# Fitting an antibody Fv to a DUF5678 protein

How can a binder cover hydrophobic side chains when acidic ones lie among them? Burying a leucine or methionine is usually favorable, but burying a carboxylate strips away water whose hydrogen bonds need replacing. This largely helical site on a DUF5678 domain-containing protein from Sphingomonas presents both kinds of surface.

Target sequence: MDALQEEIDRNFDSFQRVVHQFLPARKGQWALLRHGDVTSFYPTAGEAEGAGMDAYKDDIFSIQEVTEEVVDLGFFSHVVA

Starting antibody Fv: VH: QVQLQESGPGLVKPSETLSLTCTVSGFTVGRYWNHWVRQAPGKGLEWLGVIFSNGNTNYNTPFTSRLTISVDTSKNQFSLKLSSVTAADTAVYYCARSGVTFFDHWGQGTLVTVSS VL: EIVLTQSPDFQSVTPKEKVTITCRASQSIGTFLHWYQQKPDQSPKLLIKHAKHLQSGIPSRFSGSGSGTDFTLTINSLEAEDAATYYCQQDNEGLVTFGQGTKLEIK

Co-folded model of the target and the binder:
């Protein structure tokens, strides 16, 4: 399993354990995750992606929507429409 | 290694349905966003649509009545159907994977010609 | 729909010169602008993501800048292998558009 897949899996598992702390206040926002930690939140998935690119030059990070519906979406955890 | 490969008939008759499949390897199709983009000969890139990892789709406005994108997770594939084709649909068709906003991996492309 | 307009449509350039290509968005897209290179009979290749971030494996002579509506791709010392068509692309909340393309040829 490569480093990005390991990061995505770690971040997904960690986020599921804490996501309830951000509901309902941040519902629909996008969390930027690095090494198992939530680092910041953004209004859109694209903004979270850009912030990750700015922060982590190795491109090893993931983003995840703050929502009650837990879906394993790999690198990108959101529904646009 | 992440790879995407388009396949399907290279020739389609007018008014019929164009059908293509993208087979992916090095990632799980249902875990990423997957797109179709086309390029008419000598022309620019035209985005057709996306299938999200949750199975929802979003289509470019001119194609909403004719386009279906679907996924088959058991085969690690996603597909394009474009109905009622005309010569204007002659193009090289690419499948691509996105990050959220950019396409980091593309297939090699397949030419589909719409002709009698 | 967000329209991306590139300038110029075509440019004939001499090796070693600096080349500048622009992309103008019909409305603000923040930094959500990406650049691709496409050589004849090849698929597009990602060069620059989020306006300024160089993709891994892309030569450092390529750079990007801009935000909002005006974006620039720069090739600081053009090489012969840089003859290609260049596209900008944006994705605003799941709707993707490309610029019309800029073709560079070597003199």
């Amino acid at each position: 399993m490569d480093a990005l897949q390991e990061e995505i899996d770690r971040n997904f598992d960690s986020f599921q354990r804490v996501v309830h702390q951000f509901l309902p206040a941040r519902k629909g926002q996008w969390a930027l995750l690095r090494h198992g930690d939530v680092t910041s939140f953004y209004p859109t998935a694209g903004e979270a992606e850009g912030a990750g690119m700015d922060a982590y030059k190795d491109d090893i990070f993931s983003i995840q929507e703050v929502t009650e519906e837990v879906v394993d979406l790999g690198f990108f955890s959101h529904v646009v429409a | 290694q992440v790879q995407l490969q388009e396949s399907g008939p290279g020739l389609v008759k007018p008014s019929e349905t164009l059908s293509l499949t993208c087979t992916v390897s090095g990632f799980t199709v249902g875990r990423y966003w997957n797109h179709w983009v086309r390029q008419a000969p000598g022309k620019g890139l035209e985005w057709l649509g996306v299938i999200f990892s949750n199975g929802n789709t979003n289509y470019n406005t001119p194609f909403t009545s004719r386009l279906t994108i679907s996924v088959d997770t058991s085969k690690n594939q996603f597909s394009l159907k474009l109905s009622s084709v005309t010569a204007a649909d002659t193009a090289v068709y690419y499948c691509a994977r996105s990050g959220v906003t950019f396409f980091d991996h593309w297939g090699q492309g397949t030419l589909v010609t719409v002709s009698s | 729909e967000i329209v991306l307009t590139q300038s110029p449509d075509f440019q004939s350039v001499t090796p070693k010169e600096k080349v500048t290509i622009t992309c103008r968005a019909s409305q603000s897209i923040g930094t959500f602008l990406h650049w691709y290179q496409q050589k004849p009979d090849q698929s597009p290749k990602l060069l620059i993501k989020h306006a300024k971030h160089l993709q891994s494996g892309i030569p450092s002579r390529f750079s990007g800048s801009g935000s909002g509506t005006d974006f620039t791709l720069t090739i600081n010392s053009l090489e012969a292998e840089d003859a290609a068509t260049y596209y900008c692309q944006q994705d605003n909340e799941g709707l993707v558009t490309f610029g019309q393309g800029t073709k560079l040829e070597i003199k």

However reasonable they look, the structures and binding effects described here are computed predictions, not measurements. Binder residues carry the prefix VH or VL, and numbering runs sequentially along each chain instead of following an antibody scheme. Each variant is made from and compared with the baseline, the best design so far.

## VH F102L

Can leucine stand in for phenylalanine in CDR-H3?

VH F102L underperforms the starting design in silico and is dropped. The phenylalanine rests against target E49 and M53, whereas the leucine variant cannot be placed reliably. The broad ring probably covers this helical surface better than a smaller, branched side chain.

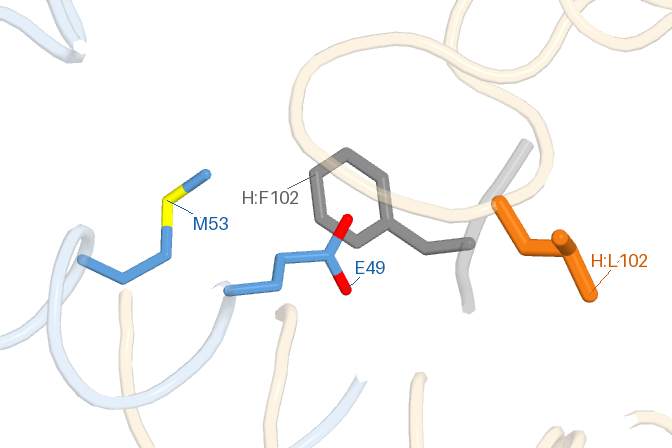
VH F102L is overlaid on the earlier pose beside target E49 and M53, with the old side chain gray, the new one orange and target residues blue. Each close-up shows one of several predicted models, with close polar atoms joined by dashes; the discussion ignores those that don't recur across predictions.

## VH Y32F

What follows from removing a hydroxyl in CDR-H1?

In silico, VH Y32F outperforms the baseline and replaces it. Tyrosine only grazes target Q5 and I8, while phenylalanine settles against target L4 and I8, plausibly because it has no hydroxyl to bury among hydrocarbons. Elsewhere, VH G26 gains a backbone-to-backbone hydrogen bond with target D2, and VH V100 reaches target I63.

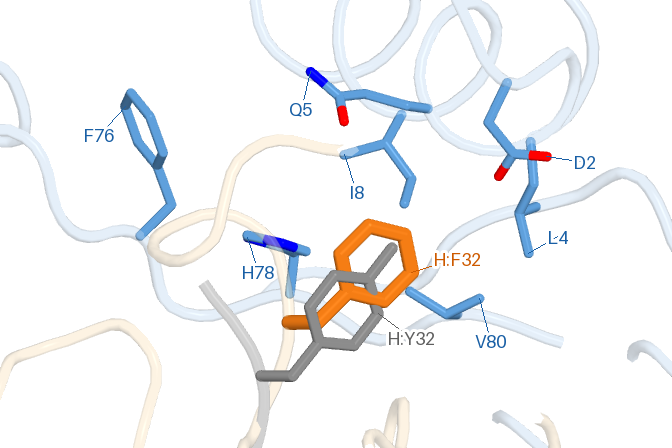
VH Y32F is shown with target D2, L4, Q5 and I8.

## VH G99L

How does CDR-H3 respond when glycine gives way to leucine?

VH G99L outperforms in silico and is carried forward. Glycine makes only glancing contact with target E49, H78 and V80, whereas leucine lies against target F61. This added hydrophobic burial appears to outweigh the loss of the contact between VH V100 and target I63.

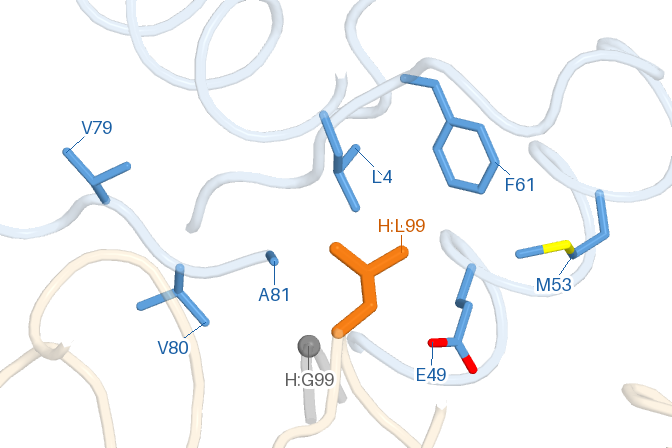
VH G99L appears among target L4, E49, M53 and F61.

## VH T28Q + VH W33L + VL K49F

What happens when two CDR-H1 mutations accompany one in the framework?

VH T28Q + VH W33L + VL K49F underperforms badly in silico, so the baseline stays. Beforehand, VH T28 hydrogen-bonds to target Q5, VH W33 touches target V80, and VL K49 lies on target M53 while forming a salt bridge with target D59. Phenylalanine cannot supply that charge pair, but the variant has no trustworthy pose, and the blame cannot be divided among its mutations.

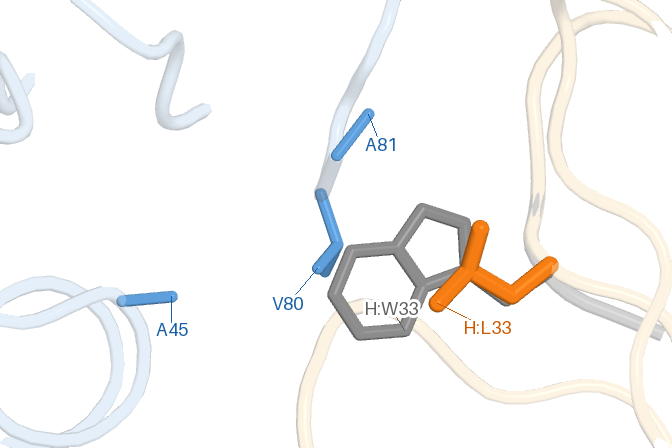
VH W33L is shown near target A45, V80 and A81.

## VH L99F

Does an aromatic ring differ from leucine at this CDR-H3 position?

VH L99F roughly ties the baseline in silico, and leucine stays. Phenylalanine keeps the contact with target F61 and adds target L4, E49, M53 and H78, with a backbone hydrogen bond to the last. Other VH residues gain contacts too, so the contacts alone do not explain the tie.

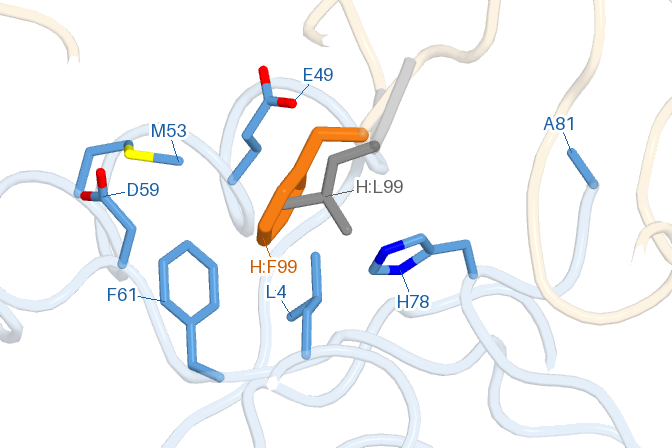
VH L99F sits among target L4, E49, M53, F61 and H78.

## VH R31Y + VH V100A + VL F32N

What comes of adding a ring in CDR-H1 while shrinking side chains in CDR-H3 and CDR-L1?

VH R31Y + VH V100A + VL F32N outperforms in silico, and all three mutations enter the baseline. VH R31 touches target Q5 and forms a salt bridge with target D9. Tyrosine keeps the first contact, replaces the bridge with a hydrogen bond, and also covers target I8 and L73.

VH A100 gives up target A45 but retains its packing and backbone hydrogen bond with target E49. VL N32 merely brushes target G46, where phenylalanine covered target G46 and E47, and VH L99 gains target I8. Tyrosine's blend of burial and hydrogen bonding may drive the improvement, although no variant isolates it.

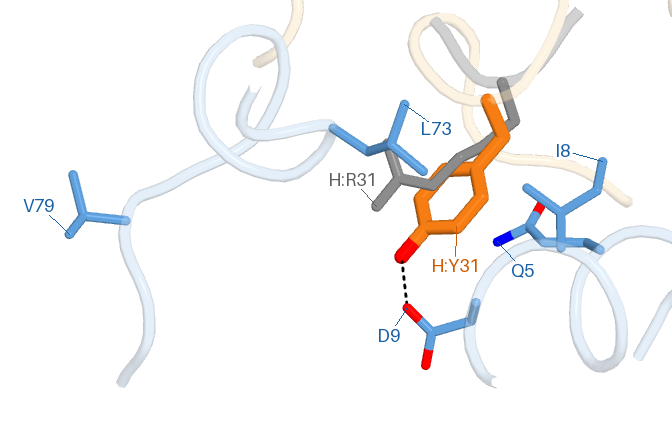
VH R31Y is drawn with target Q5, I8, D9 and L73.

## VH A100R

How does arginine fare beside the acidic target E49?

VH A100R underperforms by a wide margin in silico and is discarded. Alanine sits against target E49 and hydrogen-bonds to it through the backbone. Arginine makes no salt bridge and instead lies on target I63. The binder shifts, and VH T101 also loses its backbone bond to target E49. The long side chain seems to pull the loop away from the glutamate.

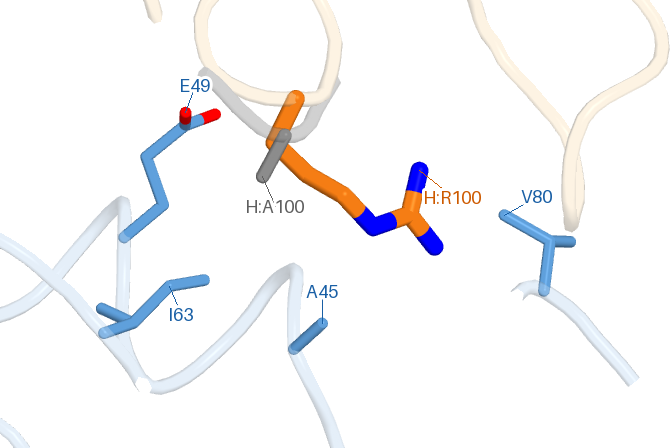
VH A100R appears with target A45, E49 and I63.

## VH W33N

What does exchanging a CDR-H1 tryptophan for a small amide do?

With VH W33N, performance in silico is essentially unchanged, and the baseline stands. The tryptophan, which now rests on target W30, gives way to an asparagine with no lasting target contact. That ring contact apparently contributes little on balance.

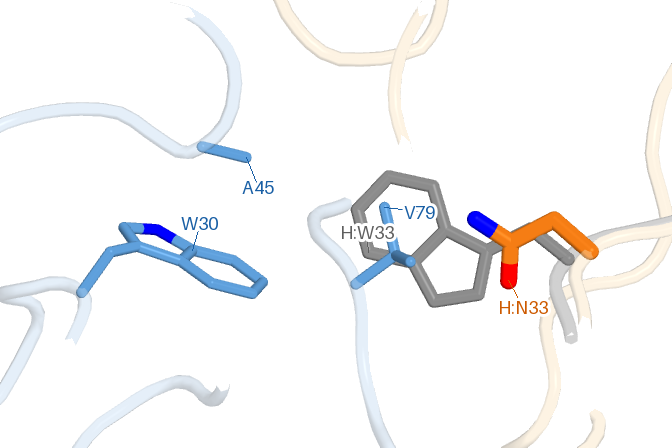
VH W33N is shown beside target W30, A45 and V79.

## VH G30M + VL H53R + VL E93Y

How do larger side chains in three different loops compare with the baseline?

VH G30M + VL H53R + VL E93Y underperforms severely in silico and is not kept. VL H53 in CDR-L2 lies against target M53 and D54 and hydrogen-bonds to the aspartate. Arginine keeps only the methionine contact and brings its positive charge near target K57.

VH M30 skims target S77 where glycine skimmed target L73, and VL Y93 trades a faint touch on target T44 for packing against target W30. The pose moves, separating VH V2 from target D2 and VH F32 from target Q5. Repulsion and the lost hydrogen bond are likely contributors, but the mutations are not tested separately.

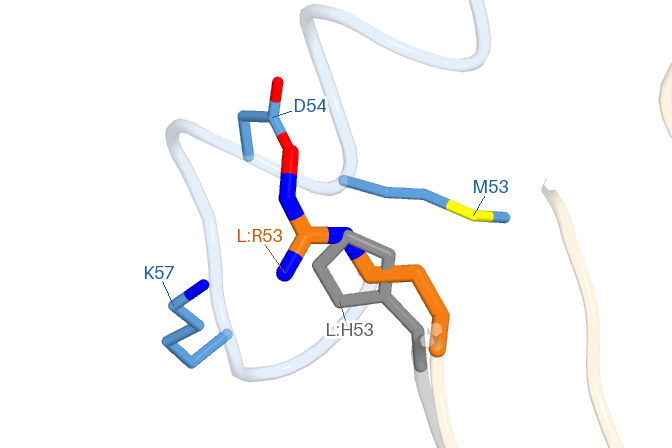
VL H53R is drawn with target M53, D54 and K57.

## VH A100K

What does lysine do in place of this CDR-H3 alanine?

In silico, VH A100K underperforms, though less sharply than arginine, and alanine remains. Lysine preserves the backbone hydrogen bond to target E49 but moves its packing from that residue to target I63, again without a salt bridge. Among other changes, VH L99 exchanges target I8 for target L4. The surviving backbone bond may explain the milder penalty.

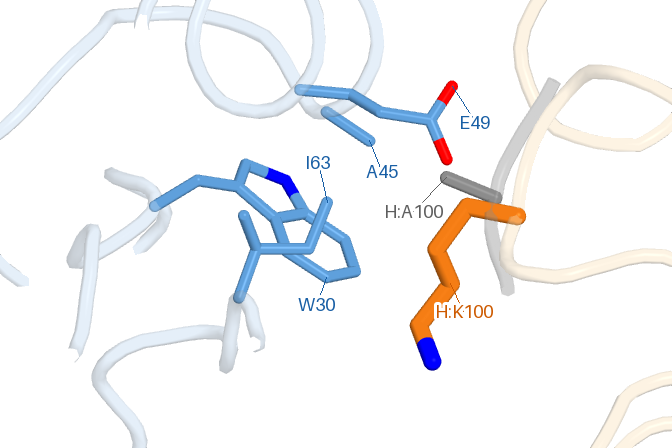
VH A100K sits near target W30, A45, E49 and I63.

## VH G30W + VH Y31N + VL E93S

Suppose the CDR-H1 aromatic moves one position earlier and CDR-L3 loses a charge: what results?

VH G30W + VH Y31N + VL E93S underperforms in silico, leaving the baseline in place. VH W30 reaches target H78, and VH N31 hydrogen-bonds to target Q5, D9 and H78. However, the tyrosine's contact with target L73 disappears, VH F32 loses target Q5, and VH L99 loses target I8. VL S93 has no stable partner. The extra hydrogen bonds may fail to repay the lost packing, though no single mutation can be blamed.

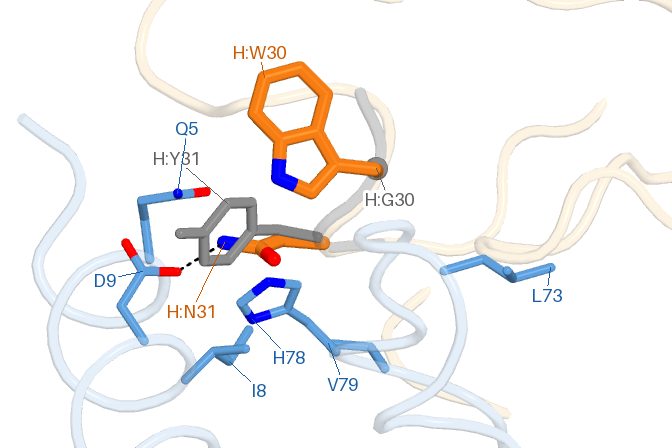
VH Y31N and VH G30W appear with target Q5, I8, D9, L73 and H78.

## VH T101V

Does swapping a hydroxyl for a methyl group matter in CDR-H3?

VH T101V underperforms in silico, so threonine is retained. Threonine hydrogen-bonds to target E49 through both backbone and side chain. Valine keeps the backbone bond and touches target G46, but has no hydroxyl to offer. Because the two residues are so alike in shape, the missing hydrogen bond is the likely cost.

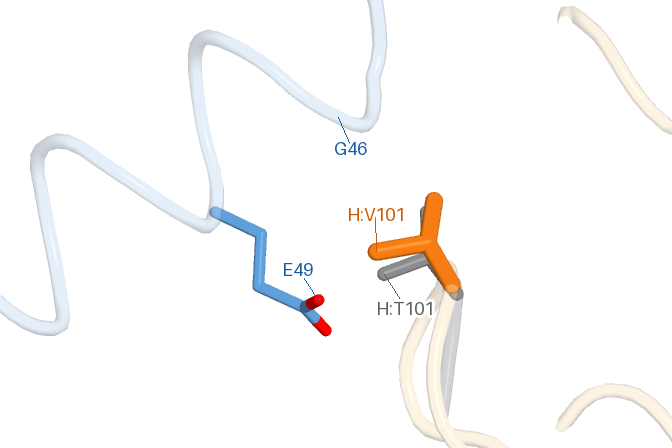
VH T101V is shown with target G46 and E49.

## VH S53H

What is the effect of enlarging a CDR-H2 serine to histidine?

VH S53H comes out about level in silico and is not adopted. Serine lies at the edge of contact with target V71, L73 and F76, while histidine rests on target L73. The modest packing gained may be offset by the cost of removing water from a polar ring.

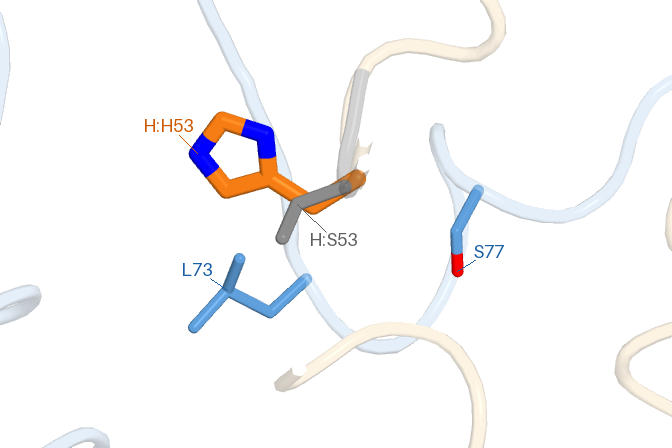
VH S53H appears beside target L73 and S77.

## VH T101H

Can histidine take over threonine's role in CDR-H3?

VH T101H underperforms heavily in silico and is set aside. Like threonine, histidine makes backbone and side-chain hydrogen bonds to target E49, and it adds packing against target A45 and E49. Yet neighboring VH A100 loses both its packing and its backbone bond to the glutamate, and VH W33 leaves target W30. The bulkier donor seems to keep its own bonds at its neighbor's expense.

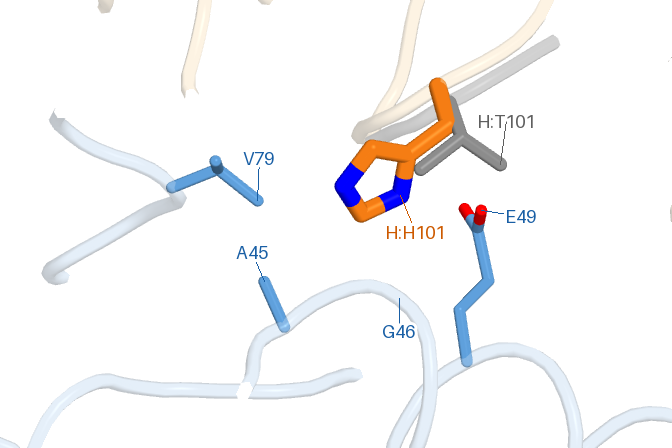
VH T101H is drawn among target A45, G46 and E49.

## VH G30A + VH L99V + VL E93A

How do small aliphatic residues perform across CDR-H1, CDR-H3 and CDR-L3?

VH G30A + VH L99V + VL E93A underperforms in silico, and the baseline holds. VH L99 lies against target I8, whereas the shorter valine only grazes target L4 and E49. VH A30 scarcely reaches target F76, and VL A93 makes no persistent contact. The binder repositions, with VL H50 gaining target G46 and VH V2 losing target D2. Lost reach at VH 99 is a reasonable explanation, but either alanine could contribute.

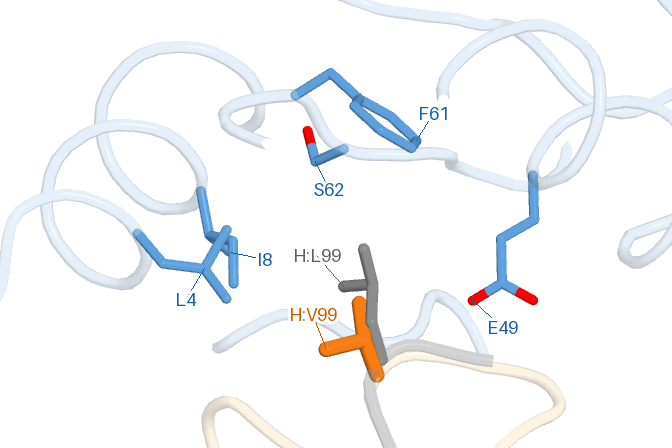
VH L99V is shown with target L4, I8, E49 and F61.

## VH G55A

What does one added methyl group do in CDR-H2?

VH G55A makes little difference in silico, so glycine stays. Glycine brushes target F76, and alanine has no consistent contact, which suggests a peripheral position.

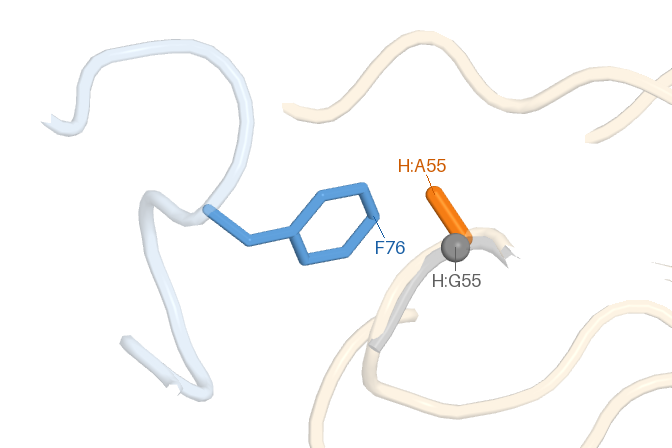
VH G55A appears near target F76.

## VH R31Y + VH Y32F + VH G99L + VH V100A + VL F32N

The best design overall carries these five mutations. It far outperforms the starting Fv in silico, and its interface is predicted with confidence.

Final sequence: VH: QVQLQESGPGLVKPSETLSLTCTVSGFTVGYFWNHWVRQAPGKGLEWLGVIFSNGNTNYNTPFTSRLTISVDTSKNQFSLKLSSVTAADTAVYYCARSLATFFDHWGQGTLVTVSS VL: EIVLTQSPDFQSVTPKEKVTITCRASQSIGTNLHWYQQKPDQSPKLLIKHAKHLQSGIPSRFSGSGSGTDFTLTINSLEAEDAATYYCQQDNEGLVTFGQGTKLEIK

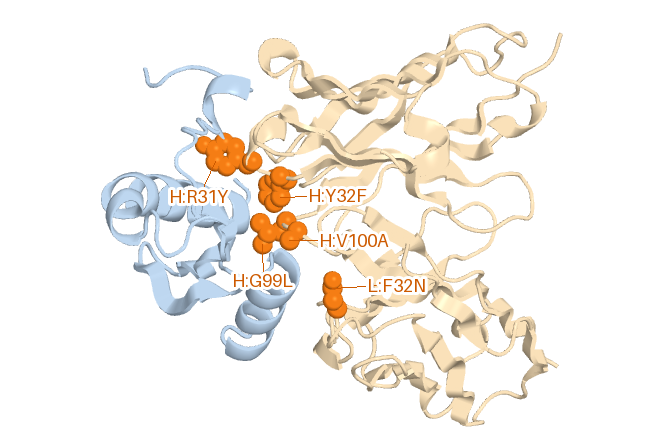
The whole final complex shows the target in pale blue and the binder in pale orange, with side chains that differ from the start as orange spheres.

## What this target asks of a binder

The predictions favor hydrophobic cover for the helix bearing target L4 and I8. Phenylalanine suits VH 32 better than tyrosine, and VH 99 does about equally well with leucine or phenylalanine. Tyrosine at VH 31, supported only in combination, joins this packing while hydrogen-bonding to target D9.

Around target E49, they favor compact residues that supply hydrogen bonds: alanine at VH 100 through its backbone, and threonine at VH 101 through backbone and hydroxyl. The ring of VH F102 spans target E49 and M53. The modelled interface also includes VL H50 bonding to target E49, VL H53 bonding to target D54 and VL K49 pairing with target D59, all three touching target M53, although none is tested alone.

The predictions disfavor long cations at VH 100, valine or histidine at VH 101, leucine at VH 102 and, less certainly, positive charge near target K57. VH 33, 53 and 55 tolerate the single mutations tried without benefit. Additional contacts alone do not ensure better predicted binding, and the favored designs add hydrophobic packing while leaving the hydrogen bonds to target E49 intact.